A helical minibinder against a bacterial cytochrome c

A cysteine from the heme-attachment motif marks this site on the target, a cytochrome c from a candidate division NC10 bacterium. The binder is a 64-residue miniprotein with three helices. All structures and binding outcomes described here come from computational prediction, with nothing measured.

Target sequence: MSHAFAVRIGRPALAALVLTLGLGTWPSGVVAQAQAPWVAPESEKAKKNPTPSDKKTVEQGEKVAKINCVSCHGSKGKGDGPAAVALNPKPADWTSKRVQDMSDGEIFWKMTTGRGAMPAWRHLPENDRWAIVRYIRTLAGK

Starting binder: MSEEIEELYRKIREAIREGDPEKKREETRKLRKLLREYLGDEPAVEVFFRILRRAARQGNKFRL

The predicted pose of the binder on its target:
Amino acid sequence: MSHAFAVRIGRPALAALVLTLGLGTWPSGVVAQAQAPWVAPESEKAKKNPTPSDKKTVEQGEKVAKINCVSCHGSKGKGDGPAAVALNPKPADWTSKRVQDMSDGEIFWKMTTGRGAMPAWRHLPENDRWAIVRYIRTLAGK
Amino acid sequence: MSEEIEELYRKIREAIREGDPEKKREETRKLRKLLREYLGDEPAVEVFFRILRRAARQGNKFRL
Repeated sequence: MSHAFAVRIGRPALAALVLTLGLGTWPSGVVAQAQAPWVAPESEKAKKNPTPSDKKTVEQGEKVAKINCVSCHGSKGKGDGPAAVALNPKPADWTSKRVQDMSDGEIFWKMTTGRGAMPAWRHLPENDRWAIVRYIRTLAGK
Repeated sequence: MSEEIEELYRKIREAIREGDPEKKREETRKLRKLLREYLGDEPAVEVFFRILRRAARQGNKFRL
């Protein structure tokens, strides 16, 4: 009882103890998510892009991507933006078959949730995120 | 452009390693200027640095 004050002084140790309570093992050896593939849930893959498939929407998507995405993905979406040299793994190549074979819902989900060096973009308006998917489709095989 | 960016990153890391804040500032200023020319948009330059800072906090380093 007389050392409860000293226990509070050792708050870094208590914080470490709280961190090591191990429930869920959140700093666990799998925290890097290296074991979990970056694959959208089936319900997210099934989502359909609600934006029109038209030039205006593509132009909006390109505009938003220029500000938010090009620094990593490059002005042509090839994963070669100026930040790419500092990133591992490299940013995805939007022109590739691998990306183009993803559903609109999966691309949207990945952009929304982020992983590793790819930030979560949930703060962008939902229609802007969908419009970026429209823009990405125009880059197939380019 | 990729080679120029890599050289600037190398110099910035060197300045940090050597404890040379003046060199760090100078090379960072050169990087910012190059990014403005490439991205053409100041908000995009800010996104670049935000992503790099985030990656550094996660241990995703330049020469990883």

The cysteine is C72, in a helical stretch beginning at K66. The site also takes in a short, nonpolar helix from P82 to A86 and a loop from G116 to W121. Binder helices 1 and 2 lie against the P82 helix, helix 2 also reaches V70 and S71, and helix 3 runs from I67 across C72 to P119. Throughout, residues numbered above 64 are the target's and the rest are the binder's. Each variant is made from, and compared with, the best design so far, called the template.

1. Under E6K/D41N/I51V, predicted affinity for the target goes up. V51, in helix 3, keeps the isoleucine's contacts with C72 and P119 and adds L87 and A117. K6 rests on V85 as the glutamate did, and loop residue N41 only grazes K66 and I67. Nearby, L39 gains P82, V47 gains W121 and A44 forms a backbone hydrogen bond to S71, while F48 loses S71. Helix 3 may be seated better, though no single substitution can take the credit. This variant becomes the template.

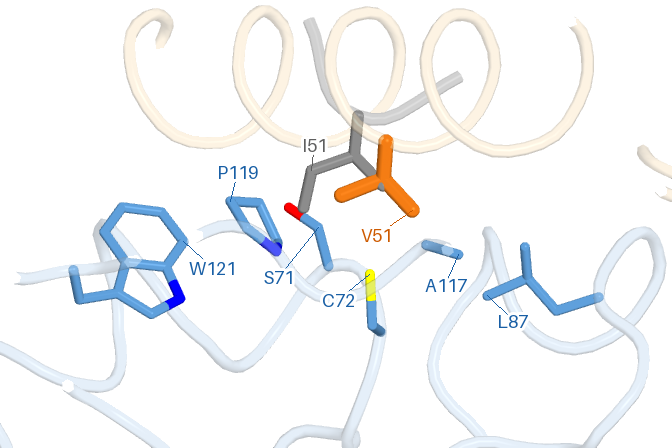
I51V among target S71, C72, L87, A117, P119 and W121, with the old side chain gray, the new one orange and target residues blue. Only one of the repeated predictions is pictured each time, with dashes for its possible hydrogen bonds; some don't hold up in repeat predictions, and the text doesn't count them.

2. Binding under A44D/A55Q/R63Y is predicted to be severely impaired. The variant has no reliable docking position, so only the old contacts can guide us. A44 sat against I67 and S71, where an aspartate plausibly finds too little room and water. A55 only brushed L87 and A117. Removing the charge of R63 from beside K90 should relieve repulsion, but any benefit is hidden.

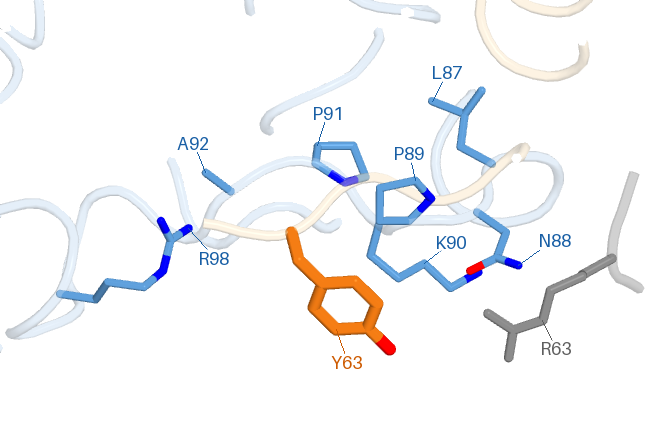
R63Y near target N88, P89, K90 and P91, with the variant laid onto the earlier design's pose.

3. The computed effect of L39F/V47W/F62E is strongly unfavorable for binding. F39 keeps the leucine's partners, while E62 gives up A86. W47 hydrogen-bonds to N68 and reaches P119 as well as W121, but leaves S71. The binder shifts, separating A44 from I67 and V51 from A117 and breaking the bond from N60 to the N88 backbone. The larger rings may force that movement.

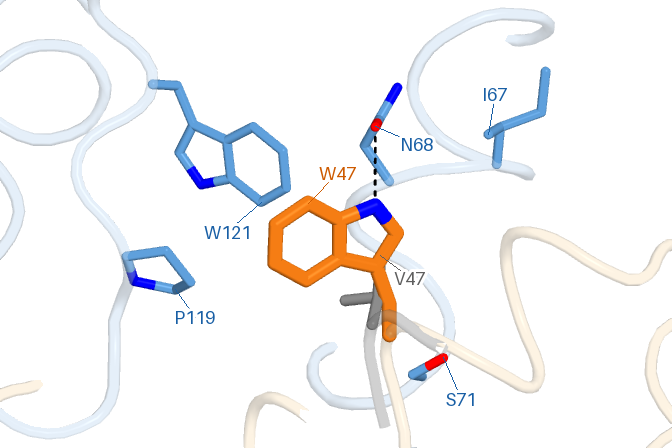
V47W beside target I67, N68, S71, P119 and W121.

4. Under V47I/L52F/R63P, modelled affinity drops sharply. I47 holds N68 and W121 but loses S71, F52 adds A83 to the leucine's A86, and P63 makes no lasting contact. Again V51 loses A117 and N60 its bond to N88. Extra bulk may hold helix 3 off the surface, but these modest changes do not fully explain so large a fall.

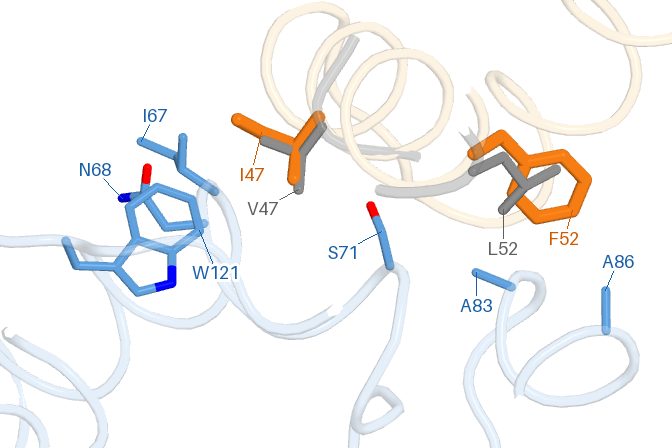
V47I and L52F with target N68, S71, A83, A86 and W121.

5. Binding under P43L/A44F/V47L is expected to be much weaker, and the binder cannot be placed with confidence. All three positions lie early in helix 3, where P43 skimmed I67, A44 met I67 and S71, and V47 touched N68, S71 and W121. Enlarging them together probably overfills a close fit.

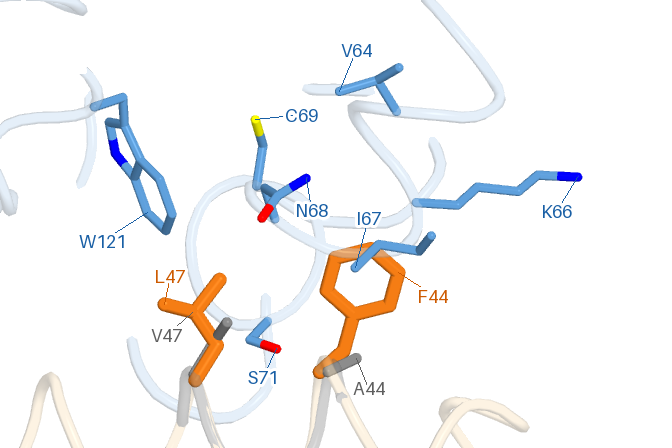
A44F and V47L near target I67, N68, S71 and W121, with the variant laid onto the earlier design's pose.

6. The predicted effect of R50N/L52S/N60F is unfavorable. N50 loses the arginine's faint contact with P119 and W121, and the small, polar S52 no longer covers A86. F60 cannot hydrogen-bond through its side chain, and only grazes A86, N88 and A117. Y38 gains a bond to the S75 backbone, but L39 loses S71, V47 loses W121 and V51 loses L87, suggesting a generally looser interface.

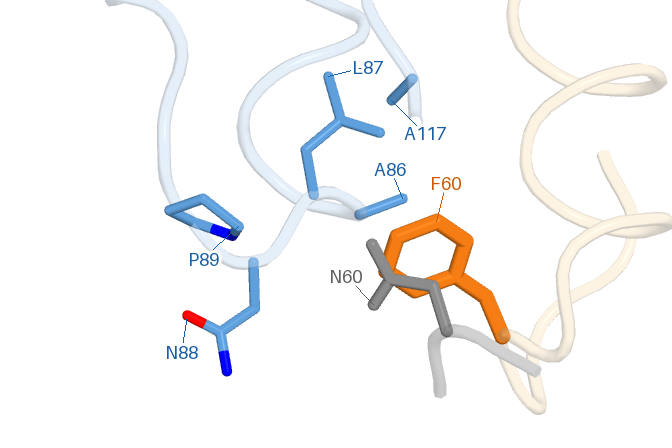
N60F beside target A86, L87, N88, P89 and A117.

7. Under L35Q/L39A/R63N, computed affinity goes down. Q35, in helix 2, trades packing on P82 for a hydrogen bond to S71. A39 is too short for V70, S71 and P82, and N63 has no stable partner. Y38 bonds to the S75 backbone and F48 regains S71, while V51 loses A117. The new polar contacts seem a poor exchange for two leucines covering the proline ring.

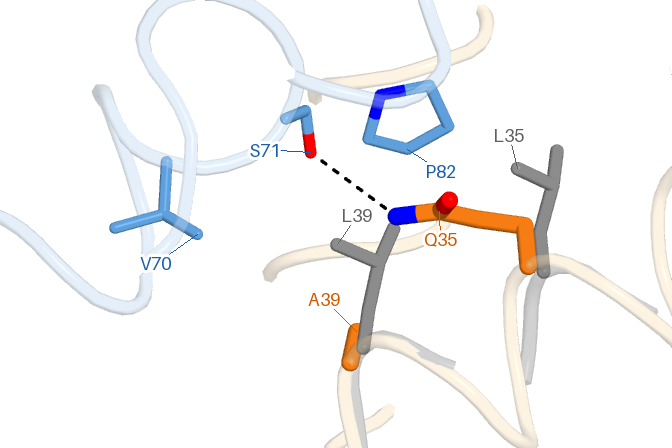
L39A and L35Q facing target V70, S71 and P82.

8. Binding under L35Y/Y38Q/F48L is modelled as impaired. Y35 spans P82 and A83, and Q38 stays on P82, but L48 leaves the proline for S71 while keeping A83. V51 picks up W121 but loses C72, V47 loses N68, and A44 loses its bond to S71. Rearranging the rings around P82 appears to unsettle helix 3.

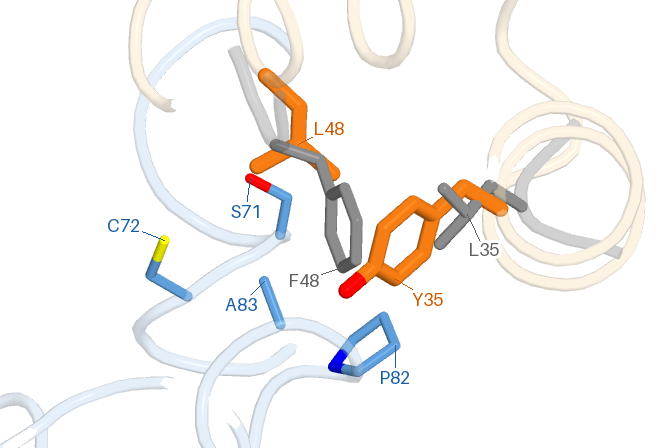
F48L and L35Y with target S71, C72, P82 and A83.

9. The expected effect of L35F/L39R/A55E is highly unfavorable, and no dependable pose emerges. Both leucines lay on P82, with L39 also covering V70 and S71, and A55 was just within reach of L87 and A117. Placing two charges and a bulkier ring against such uncharged surfaces is a likely cause.

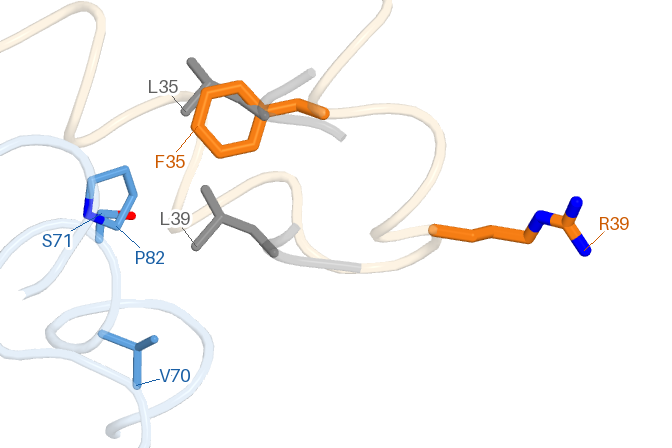
L39R and L35F near target V70, S71 and P82, with the variant laid onto the earlier design's pose.

10. Under S2Y/Y9L/N60S, predicted affinity rises. In helix 1, S2 hardly reached V85, whereas Y2 packs against D80 and V85 and hydrogen-bonds to the backbone of D80 and G81. The other substitutions give up contacts: L9 only skims V85 and A86, where the tyrosine packed on A86, and S60 loses the bond to N88. Y2 is the visible gain, but its share cannot be separated from theirs. This variant becomes the template.

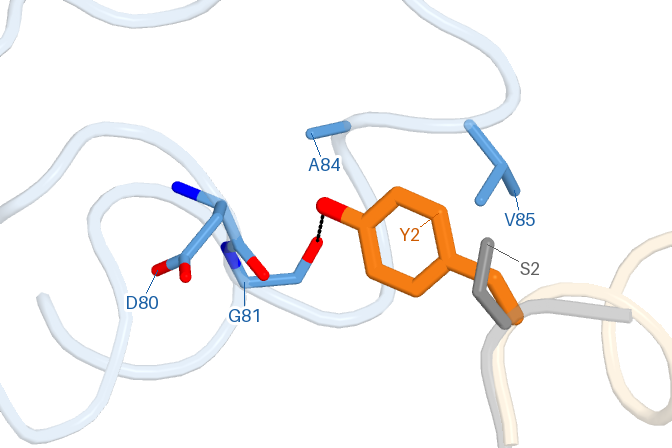
S2Y against target D80, G81, A84 and V85.

11. Binding under L39R/R54F/A55L is predicted to be greatly impaired. R54, in helix 3, lay along G116 to P119 and hydrogen-bonded to the G116 backbone; F54 keeps only packing on G116 and A117. R39 abandons V70, S71 and P82, while L55 reaches A86. The binder moves, with helix 1 sliding along the P82 helix and L35 leaving the proline. Losing holds on both sides of the site probably lets it slip.

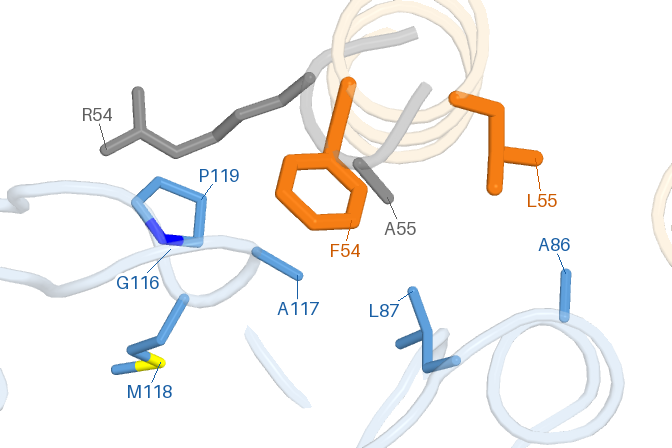
R54F and A55L with target A86, L87 and G116 through P119.

12. The computed effect of N41D/P43K/R63I is neutral for binding. D41 grazes I67, K43 packs against it where the proline only brushed it, and I63 just reaches A86. These positions seem peripheral, and the asparagine introduced in variant 1 looks dispensable in this combination. The template stays.

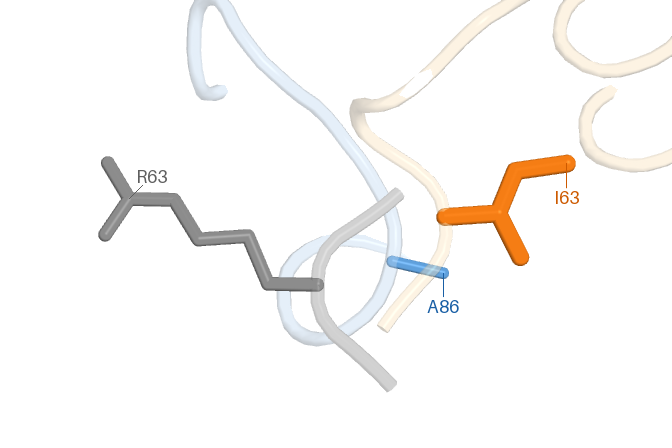
R63I near target A86, with the old binder laid onto the new pose.

13. Under I5V/L9F/F48Y, modelled affinity falls steeply. V5 moves from P82 to V85, and F9 packs on V85 and A86. Y48 keeps P82 and A83, but brings a hydroxyl to a nonpolar patch, which may be costly. V47 loses S71 and L52 loses A86, while Y38 bonds to the S75 backbone. The contacts alone leave the size of the loss unexplained.

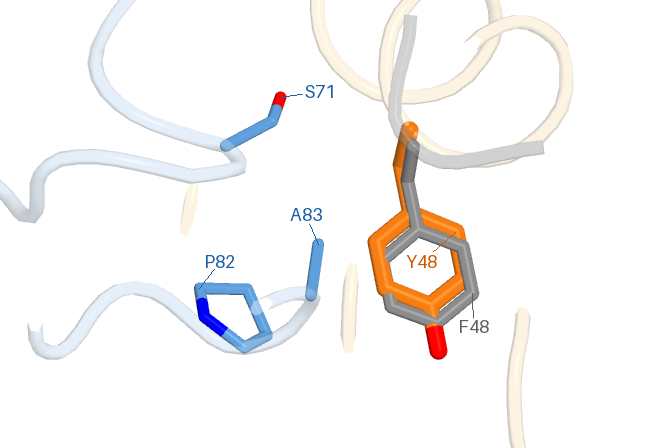
F48Y beside target S71, P82 and A83.

14. Binding under L52F/Q58M/F62L is expected to weaken. Q58, in helix 3, hydrogen-bonded to the backbone of G116 and A117; methionine packs on both but cannot replace those bonds, a plausible cost. F52 keeps A86 but loses A83, L62 loses a marginal contact with L87, and V51 leaves A117.

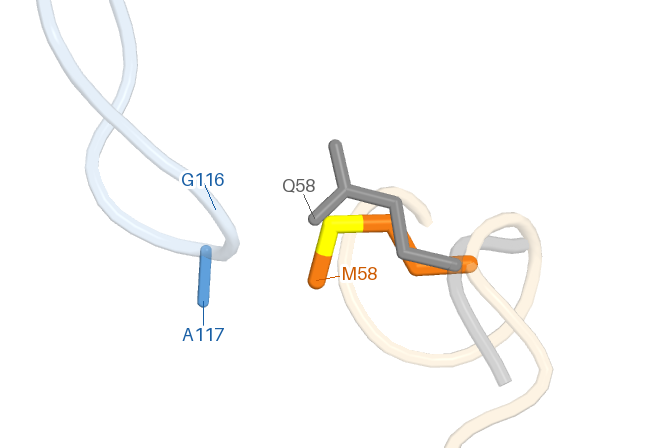
Q58M against target G116 and A117.

15. The predicted effect of L9F/L35M/V47I is unfavorable. F9 packs on V85 and A86, and M35 stays on P82, but I47 again loses S71. L39 also comes off P82, and L52 off A86. Since all three substitutions remain hydrophobic, shape is the likelier problem.

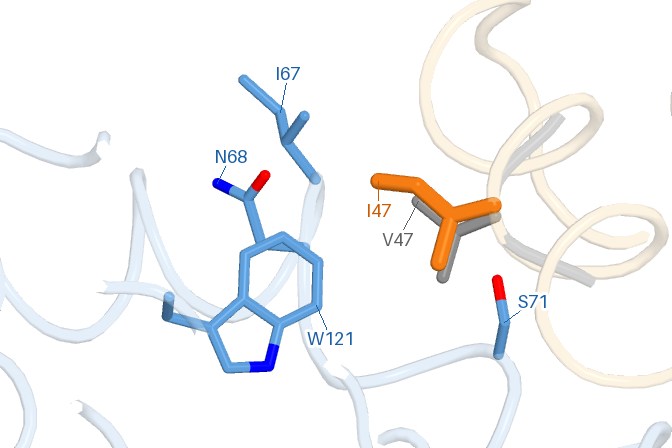
V47I among target I67, N68, S71 and W121.

16. Under L52F/Q58S/S60Y, computed affinity drops markedly. F52 again loses A83, and the short S58 touches G116 without either of the glutamine's hydrogen bonds. Y60 adds packing on N88, P89 and G116, which does not rescue the variant. Together with variant 14, this implicates L52, Q58 or both.

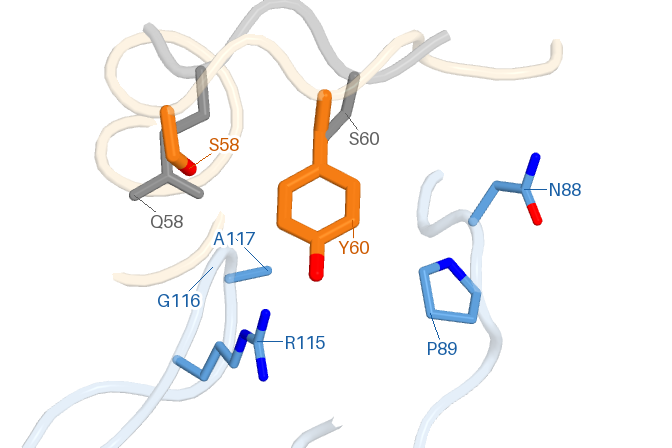
S60Y and Q58S near target N88, P89, R115, G116 and A117.

17. Binding under Y2K/R50F/V51I is predicted to be preserved. K2 keeps only V85, losing the tyrosine's backbone bonds. F50 packs on P119 where the arginine met W121, and I51 retains C72, L87 and P119 but not A117. L39 loses S71 and V47 loses W121. Either F50 compensates, or Y2 and V51 matter less than their contacts suggest. The template stays.

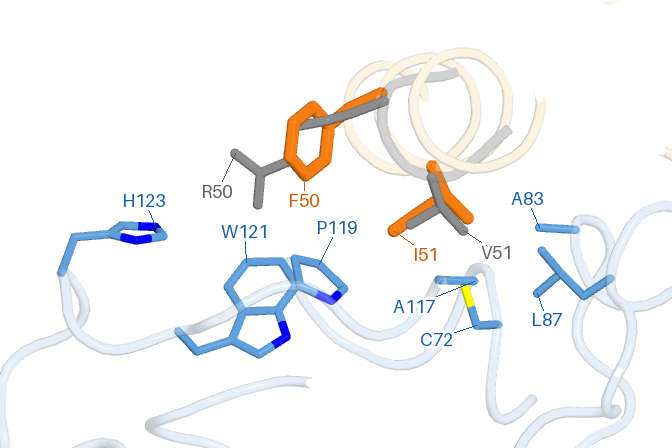
V51I and R50F with target C72, L87, A117, P119 and W121.

The best design is variant 10, carrying S2Y/E6K/Y9L/D41N/I51V/N60S. Its interface is modelled with confidence, and it is predicted to bind far better than the starting design.

Final binder: MYEEIKELLRKIREAIREGDPEKKREETRKLRKLLREYLGNEPAVEVFFRVLRRAARQGSKFRL

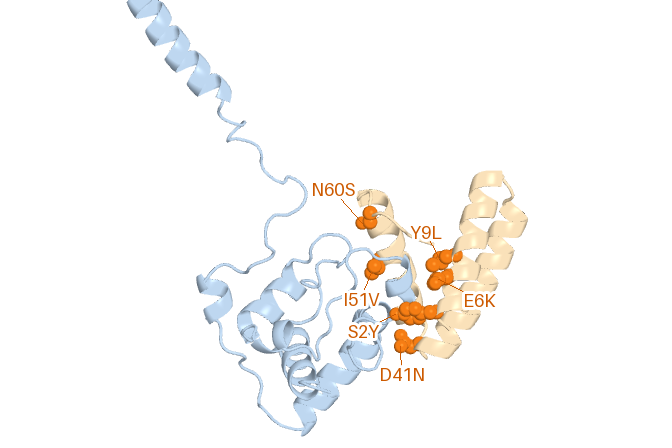
The final complex, with the target pale blue, the binder pale orange and side chains that differ from the start shown as orange spheres.

Because substitutions always came in threes, preferences at individual positions are inferences. The predictions favor a close-fitting hydrophobic cover over target P82, supplied by I5, L35, Y38, L39 and F48. Along helix 3 they favor small side chains facing I67, N68 and S71, namely alanine at 44 and valine at 47. Position 51 suits valine or isoleucine between C72 and P119, and position 52 suits leucine over A83 and A86. The backbone at G116 and A117 appears to want long hydrogen-bond donors, as R54 and Q58 provide. Tyrosine at 2 adds bonds to the D80 and G81 backbone, but looks replaceable, and positions 41, 43, 50 and 63 also allow some latitude.

The predictions argue against extra bulk at 44, 47, 52 and 55, charge at 39 or 44, and loss of the donors at 54 and 58. Even conservative changes around P82 appear only in variants that fare worse, so the modelled preference is for keeping that fit intact over adding contacts that disturb it.